A tryptophan at the end of a helix marks the site considered here, on an HTH gntR-type domain-containing protein from unclassified Acidobacteriota. Around it lie leucines, charged helical residues and loops with accessible backbone. The binder is a nanobody of 118 residues. All structures and effects on binding that follow, however plausible, are computed rather than measured.

The target sequence is: MAPQPSIEPSHLQRRIRGEFNEMPGLCLTFGQAQRLWGLDREACARTLNDLMAEGFLRRTPGGVYLRSDRRYRATVA

The starting nanobody is: EVQLVESGGGLVQPGGSLRLSCTASGMENRLSRMGWYRQAPGNQRELAATINHFGITNYADSVKGRFTISRDKNTVYLQMNSLKPEDTAVYYCHLLLLLRSNGLRDYWGQGTQVTVSS

Backbone model:
Amino acid sequence: MAPQPSIEPSHLQRRIRGEFNEMPGLCLTFGQAQRLWGLDREACARTLNDLMAEGFLRRTPGGVYLRSDRRYRATVA
Amino acid sequence: EVQLVESGGGLVQPGGSLRLSCTASGMENRLSRMGWYRQAPGNQRELAATINHFGITNYADSVKGRFTISRDKNTVYLQMNSLKPEDTAVYYCHLLLLLRSNGLRDYWGQGTQVTVSS
Repeated sequence: MAPQPSIEPSHLQRRIRGEFNEMPGLCLTFGQAQRLWGLDREACARTLNDLMAEGFLRRTPGGVYLRSDRRYRATVA
Repeated sequence: EVQLVESGGGLVQPGGSLRLSCTASGMENRLSRMGWYRQAPGNQRELAATINHFGITNYADSVKGRFTISRDKNTVYLQMNSLKPEDTAVYYCHLLLLLRSNGLRDYWGQGTQVTVSS
């Protein structure tokens, strides 16, 4: 079992949100995210599902995760 | 063009320490995961330690508590303490890089020998 770093889930999500925001065209399959982030399957799934539940990411029919286009439609006063 | 430059191997007695370093050039600011895999004679290459752009680390069970990986931008370091004869191997720097085409590419260093012997 590979050790996980001592990174709080909220800290990890902030780092990932930052990376997607800095690279607007970034998109990753589950496998790519898992390999790049070094997370086991369950941790990677939790991370992606949480970001989708919050509306930050969306998943295409082809299994690719990318930033939701919510910022282009979400206009608040 | 991506290039990896490794250093820090050598001969050490059991219980000793070594520090490996690997610097990647040509990777720009793309997402990446870096680290070391090792290969002893007659064995398959196996993961020793990795660290990604966020600082998330992974270690083989056989090195936990003895090896520490760290990263400063494009340079990764492996501190190897309490070395044992079974740590004897060629250590290869590994870079997993997300390309602009959105593919993943693996790059490997040429390897540095670590020998732990009396």

Numbering is sequential along each chain, not by an antibody scheme. Replacements are always in the binder, and each design is compared with the best so far, called the working design.

The first design combines Leu104Gly and Asp106Gly in CDR3, where Leu104 lies against the target's Gln32, Arg35 and Leu36, and Asp106 forms a salt bridge with Arg35. Versus the starting nanobody, it is predicted to bind far worse. No reliable complex emerges, perhaps because two glycines both strip this patch and loosen the loop.

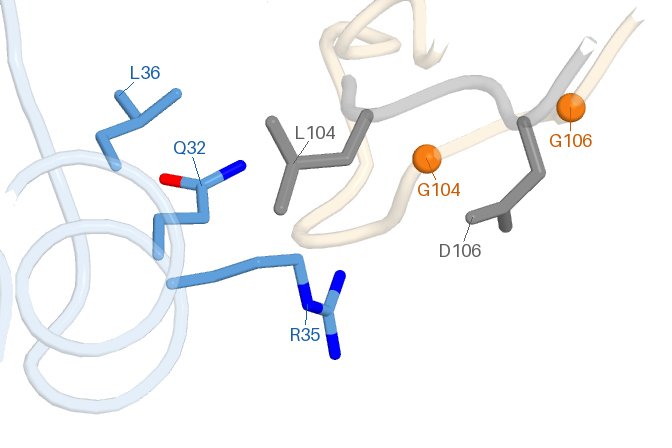
Leu104Gly and Asp106Gly beside target Gln32, Arg35 and Leu36, with old side chains gray, new ones orange and target residues blue. Here and below, any dashes link polar atoms that lie close in one sampled model; only those that persist from model to model count as bonds in the text.

Asn52Val (CDR2) comes with Gly103Gln (CDR3). Asn52 rests on the target's Trp37 and hydrogen-bonds to the backbone of Leu36 and Trp37, while Gly103 grazes Gln32. In this model, the pair leaves binding about unchanged and is not kept. Gln103 remains marginal, and valine loses the hydrogen bonds but still meets Trp37, suggesting that those bonds are dispensable.

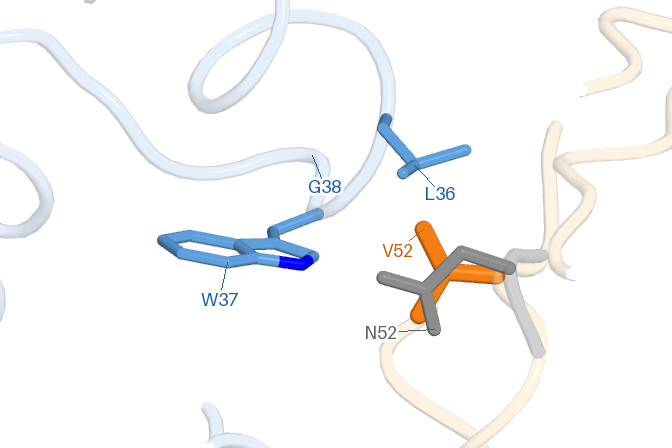
Asn52Val beside target Leu36, Trp37 and Gly38.

His53Ser (CDR2) and Gly103Ser replace residues that only brush the target, His53 at Arg15 and Glu19, and Gly103 at Gln32. The expected effect on affinity is beneficial, and this becomes the working design. Ser53 has no lasting contact and Ser103 stays peripheral, although the binder's Arg33 now reaches the target's Leu36. The contacts do not readily explain the gain.

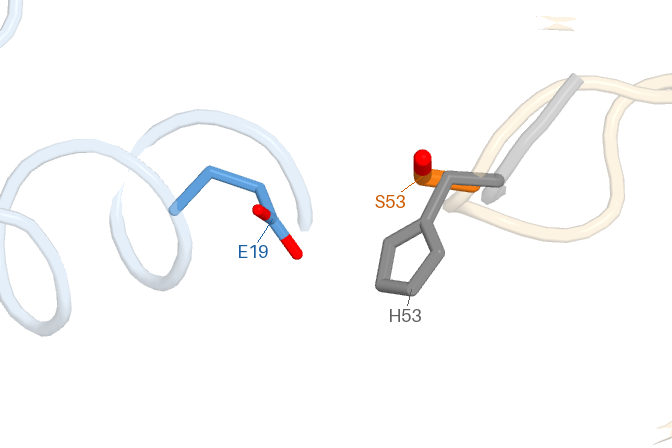
His53Ser near target Glu19.

Leu96Ile and Asp106Glu alter two CDR3 neighbours of the target's Arg35, the first lying against it and the second pairing with its charge. Predicted binding worsens. Both interactions survive and Glu106 adds packing against Arg35, but the binder's Leu31 loses the target's Leu26. The altered shapes may shift how the nanobody sits.

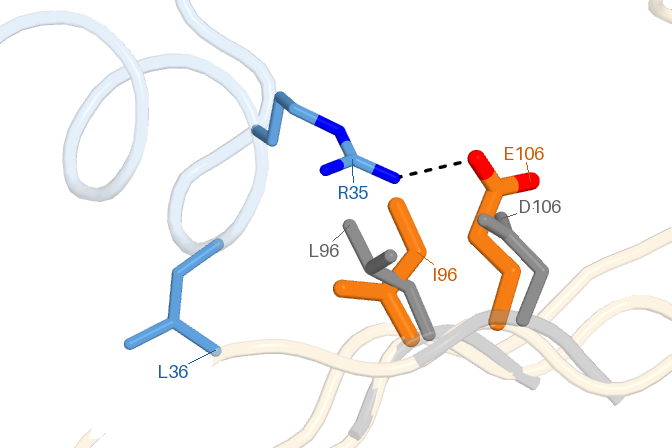
Leu96Ile and Asp106Glu beside target Arg35 and Leu36.

Ser32Thr (CDR1) and Asp106Arg change a residue at the fringe of the target's Leu36 and the salt-bridge partner of Arg35. The computed verdict is a large loss. The binder cannot be placed with confidence; repulsion between Arg106 and Arg35 is a likely cause, though the threonine may contribute.

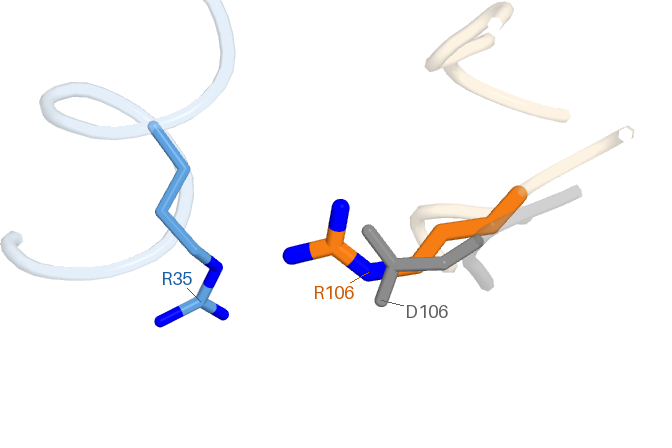
Asp106Arg beside target Arg35.

Leu31Lys and Ser32Asn both fall in CDR1, where Leu31 has contacted the target's Glu19, Met23, Leu26 and Leu36, and Ser32 skims Leu36. Versus the working design, the pair is predicted to bind better, and both are carried forward. Lys31 still lies along Glu19 and Leu36 and forms salt bridges with Glu19 and Glu22, while Asn32 stays marginal. Lysine plausibly suits this spot because its hydrocarbon stem can pack while its charged tip reaches the acids.

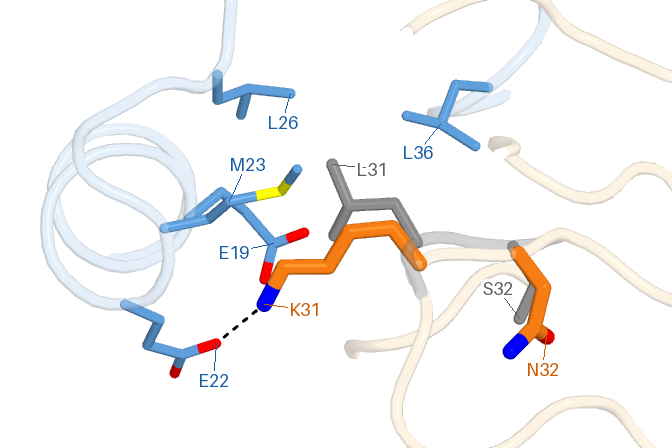
Leu31Lys and Ser32Asn among target Glu19, Glu22, Met23, Leu26 and Leu36.

Leu96Gln and Asn102Trp, in CDR3, replace a leucine touching the target's Arg35 and an asparagine whose backbone hydrogen-bonds to Gln32. In this model, they appear to leave the binder much worse at binding. No dependable arrangement is found. Tryptophan may be too bulky, or glutamine too polar for the leucine's place.

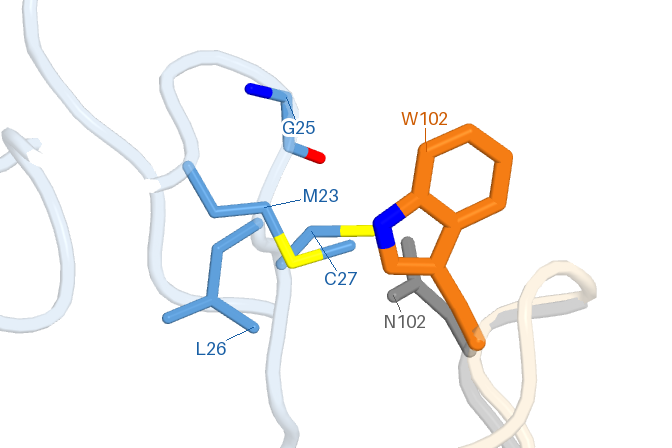
Asn102Trp, overlaid on the earlier design's pose, beside target Met23, Gly25, Leu26 and Cys27.

Asn102Gly and Leu104Tyr again involve the residue bonded to the target's Gln32, now with the leucine that covers Gln32 and Arg35. The expected effect on affinity is strongly detrimental. The model settles on no clear complex, possibly because the ring crowds the target helix or the glycine makes CDR3 too mobile.

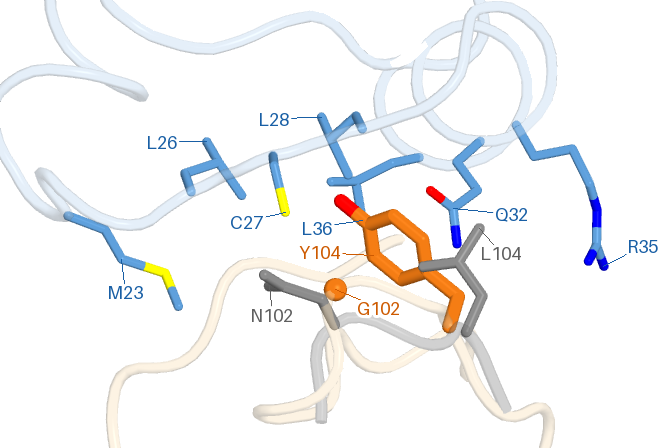
Leu104Tyr and Asn102Gly, overlaid on the earlier design's pose, near target Leu26, Cys27, Gln32, Arg35 and Leu36.

Asn32Gly and Asn102Glu exchange one asparagine at the edge of the target's Leu36 and another linked through its backbone to Gln32. Predicted binding worsens sharply. Both contacts persist, yet Lys31 loses its packing against the target's Glu19 and Leu36, and Phe54 loses a backbone hydrogen bond to Arg15. Glycine may unsettle CDR1, or glutamate may suit the largely nonpolar target loop nearby poorly.

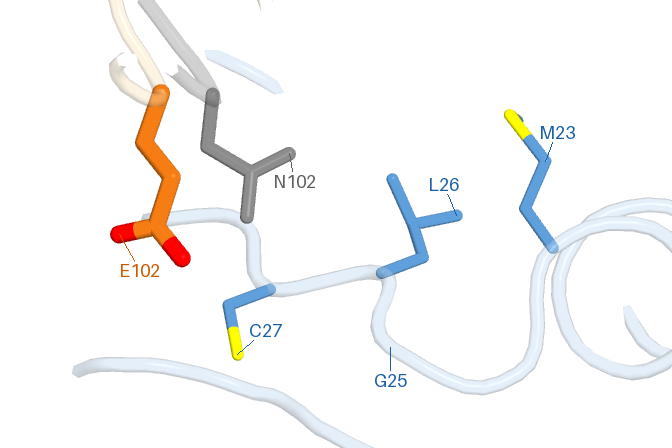
Asn102Glu beside target Met23, Gly25, Leu26 and Cys27.

Arg33Trp (CDR1) is joined by Asp106Tyr. Arg33 hydrogen-bonds to the backbone of the target's Arg35 and touches Leu36 and Gly38, while Asp106 pairs with the Arg35 side chain. The computed verdict is a heavy loss. No trustworthy pose results, perhaps because rigid rings cannot reproduce these polar interactions around Arg35.

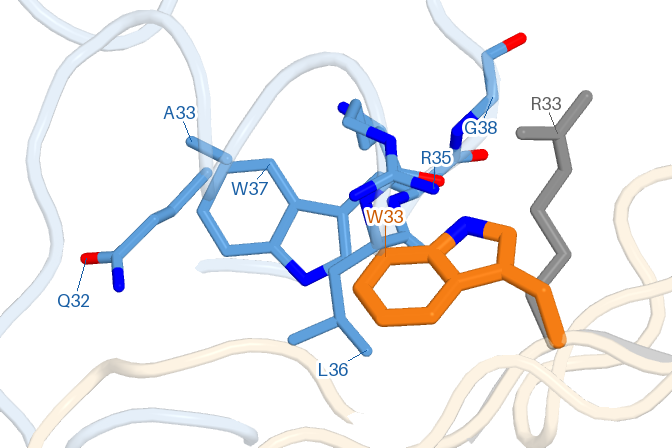
Arg33Trp, overlaid on the earlier design's pose, beside target Arg35, Leu36, Trp37 and Gly38.

Asn52Met and Leu96Ile replace the asparagine that touches and hydrogen-bonds to the target's Trp37 and the leucine beside Arg35. Versus the working design, they are predicted to bind worse. Both residues keep their neighbours, but the hydrogen bond goes and the binder's Leu98 loses the target's Leu28. Since valine at 52 was tolerated without that bond, suspicion falls on methionine's length or on Ile96, which has now featured in two setbacks.

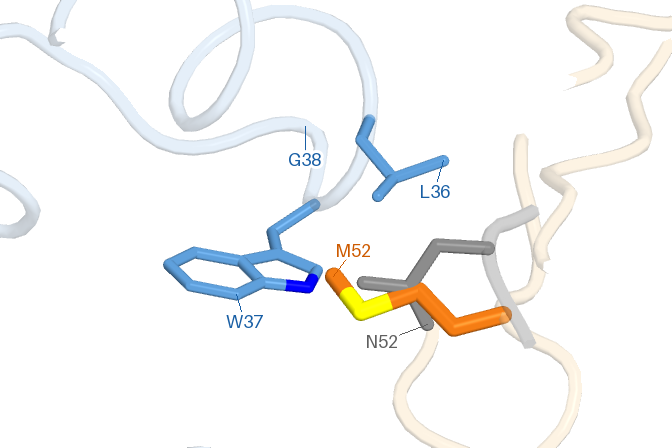
Asn52Met beside target Leu36, Trp37 and Gly38.

Asn29Ser (CDR1) changes a residue without stable target contact, and Asn102Met the one whose backbone bonds to Gln32. In this model, the pair appears to improve binding, giving a new working design. Met102 keeps that bond and settles against the target's Leu26 and Cys27, Ser29 brushes Met23, and Lys31 trades Leu36 for Leu26. A flexible, nonpolar side chain probably suits this loop, although methionine's share of the gain is not isolated.

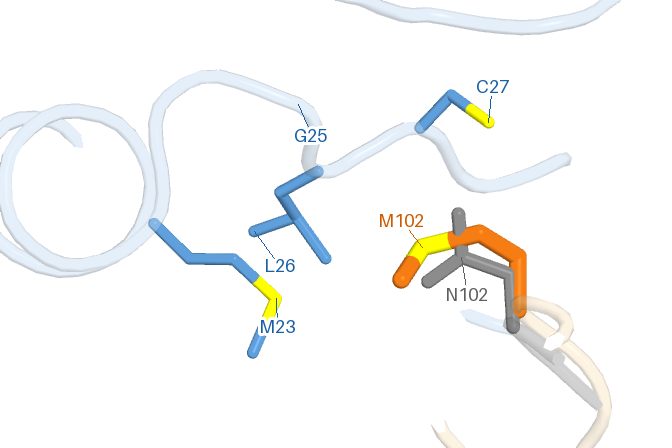
Asn102Met beside target Met23, Gly25, Leu26 and Cys27.

Thr57Ile (CDR2) accompanies Leu98Phe (CDR3). Thr57 grazes the target's Gln4, and Leu98 sits against Leu28 and Leu36. The expected effect on affinity is severely detrimental. Ile57 makes no steady contact, while Phe98 keeps Leu28 and exchanges Leu36 for Met23 and Leu26. Elsewhere, Arg30 gains a salt bridge to the target's Glu22 and Ile56 reaches Leu12, but Arg33 loses Leu36 and Asn52 leaves Trp37 to bond with Leu36. The larger ring may push the binder out of register.

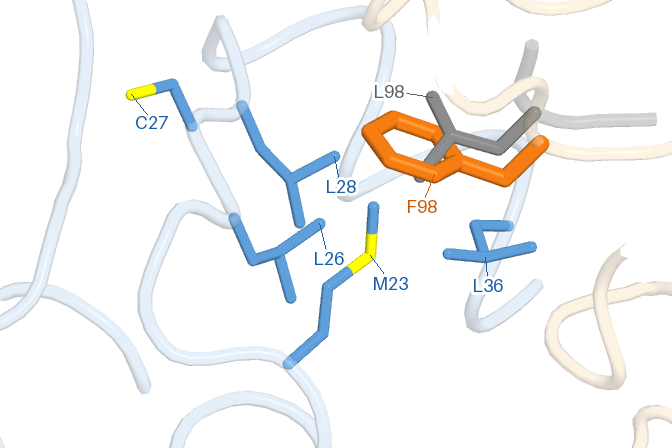
Leu98Phe among target Met23, Leu26, Cys27, Leu28 and Leu36.

Arg30Lys (CDR1) and Asp106Ser alter a faint contact with the target's Glu22 and the salt bridge to Arg35. Predicted binding holds, and the working design is retained. Lys30 has no regular partner and Ser106 scarcely reaches Arg35, against which Leu104 now rests. The salt bridge thus seems expendable here, so its removal alone may not explain the earlier losses involving position 106.

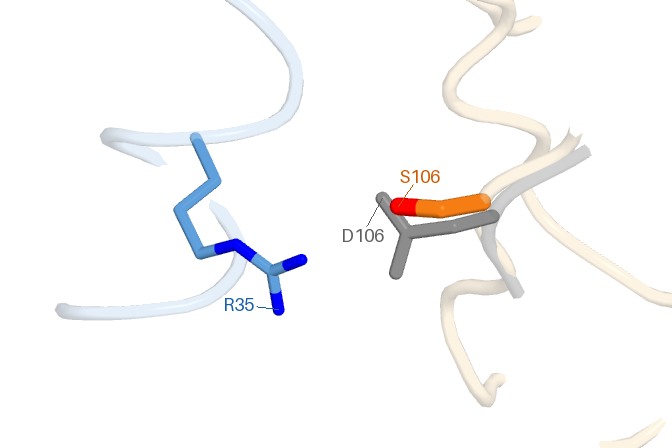
Asp106Ser beside target Arg35.

Arg33His and Leu98Arg replace the arginine spanning the target's Arg35, Leu36 and Gly38 and the leucine against Leu28 and Leu36. The computed verdict is a large loss. Placement becomes uncertain: histidine may be too short to reach the Arg35 backbone, and Arg98 would bring a charge among leucines.

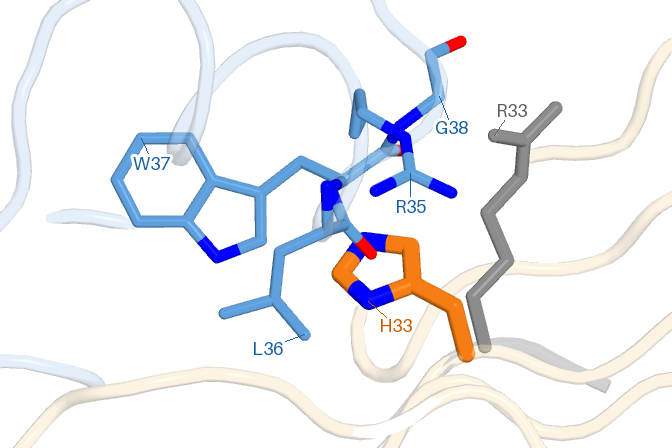
Arg33His, overlaid on the earlier design's pose, beside target Arg35, Leu36, Trp37 and Gly38.

Ile56Arg (CDR2) and Leu104Ile affect separate patches, with Ile56 touching the target's Ile7 and Leu39, and Leu104 touching Gln32 and Leu36. Versus the working design, the pair is predicted to bind far worse. No convincing complex forms. A charge in the nonpolar patch is the likelier cause, though isoleucine's different branching may also matter.

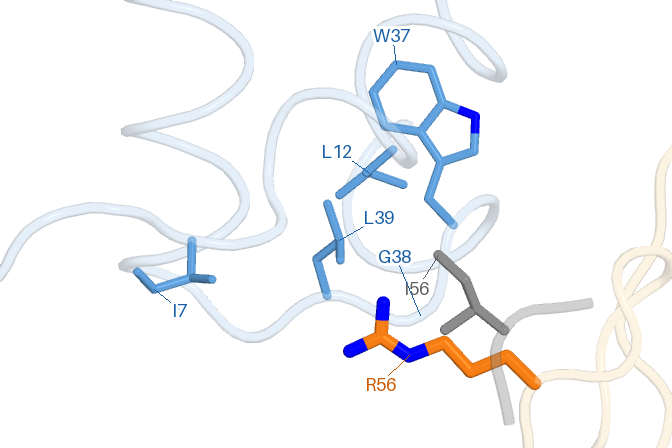
Ile56Arg among target Ile7, Leu12, Trp37, Gly38 and Leu39.

Asn32Ser and Phe54Asp change the residue skimming the target's Leu36 and the CDR2 ring lying against Arg15, Glu19 and Trp37. In this model, they leave the binder much worse at binding, with no well-defined pose. Serine served at 32 in the starting nanobody, which points to Asp54: it removes aromatic packing and puts a negative charge near Glu19.

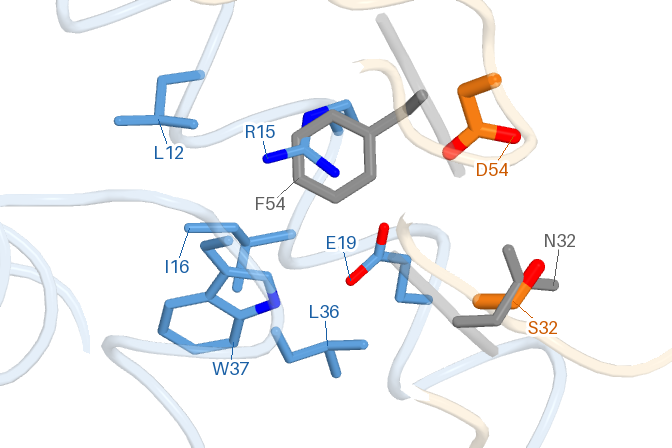
Phe54Asp and Asn32Ser near target Arg15, Glu19, Leu36 and Trp37.

The best design overall carries Asn29Ser, Leu31Lys, Ser32Asn, His53Ser, Asn102Met and Gly103Ser. It is predicted to bind far better than the starting nanobody, with a confidently modelled interface.

Its sequence is: EVQLVESGGGLVQPGGSLRLSCTASGMESRKNRMGWYRQAPGNQRELAATINSFGITNYADSVKGRFTISRDKNTVYLQMNSLKPEDTAVYYCHLLLLLRSMSLRDYWGQGTQVTVSS

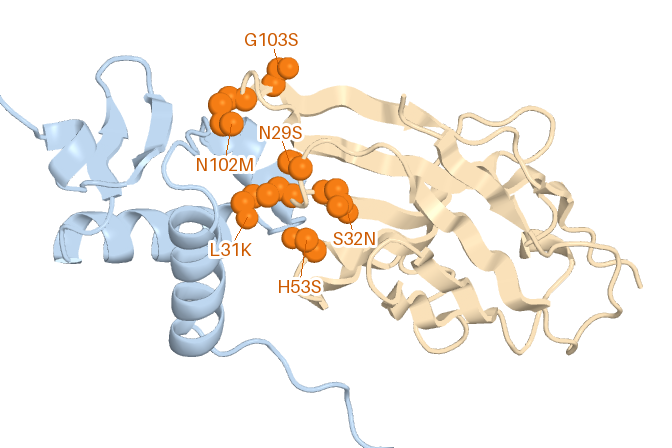
The whole final complex, with the target pale blue, the binder pale orange and side chains that differ from the start as orange spheres.

Because replacements came in pairs, the preferences of single positions remain inferences. The predictions favor an aromatic Phe54 against the target's Trp37, a compact residue such as asparagine or valine at 52, and a nonpolar Ile56 against Ile7 and Leu39. Arg33 and Asn58 supply hydrogen bonds to the target backbone at Arg35 and Gly38, and Lys31 offers a long, positive side chain to Glu19 and Glu22. In CDR3, they favor leucines at 96, 98 and 104 over the target's Leu28, Gln32, Arg35 and Leu36, methionine at 102 against Leu26 and Cys27, and a small polar residue, aspartate or serine, at 106. They argue against charges in the nonpolar patches, a positive charge facing Arg35, glycines in place of CDR3 contact residues, and large rings at 33, 98, 102, 104 or 106.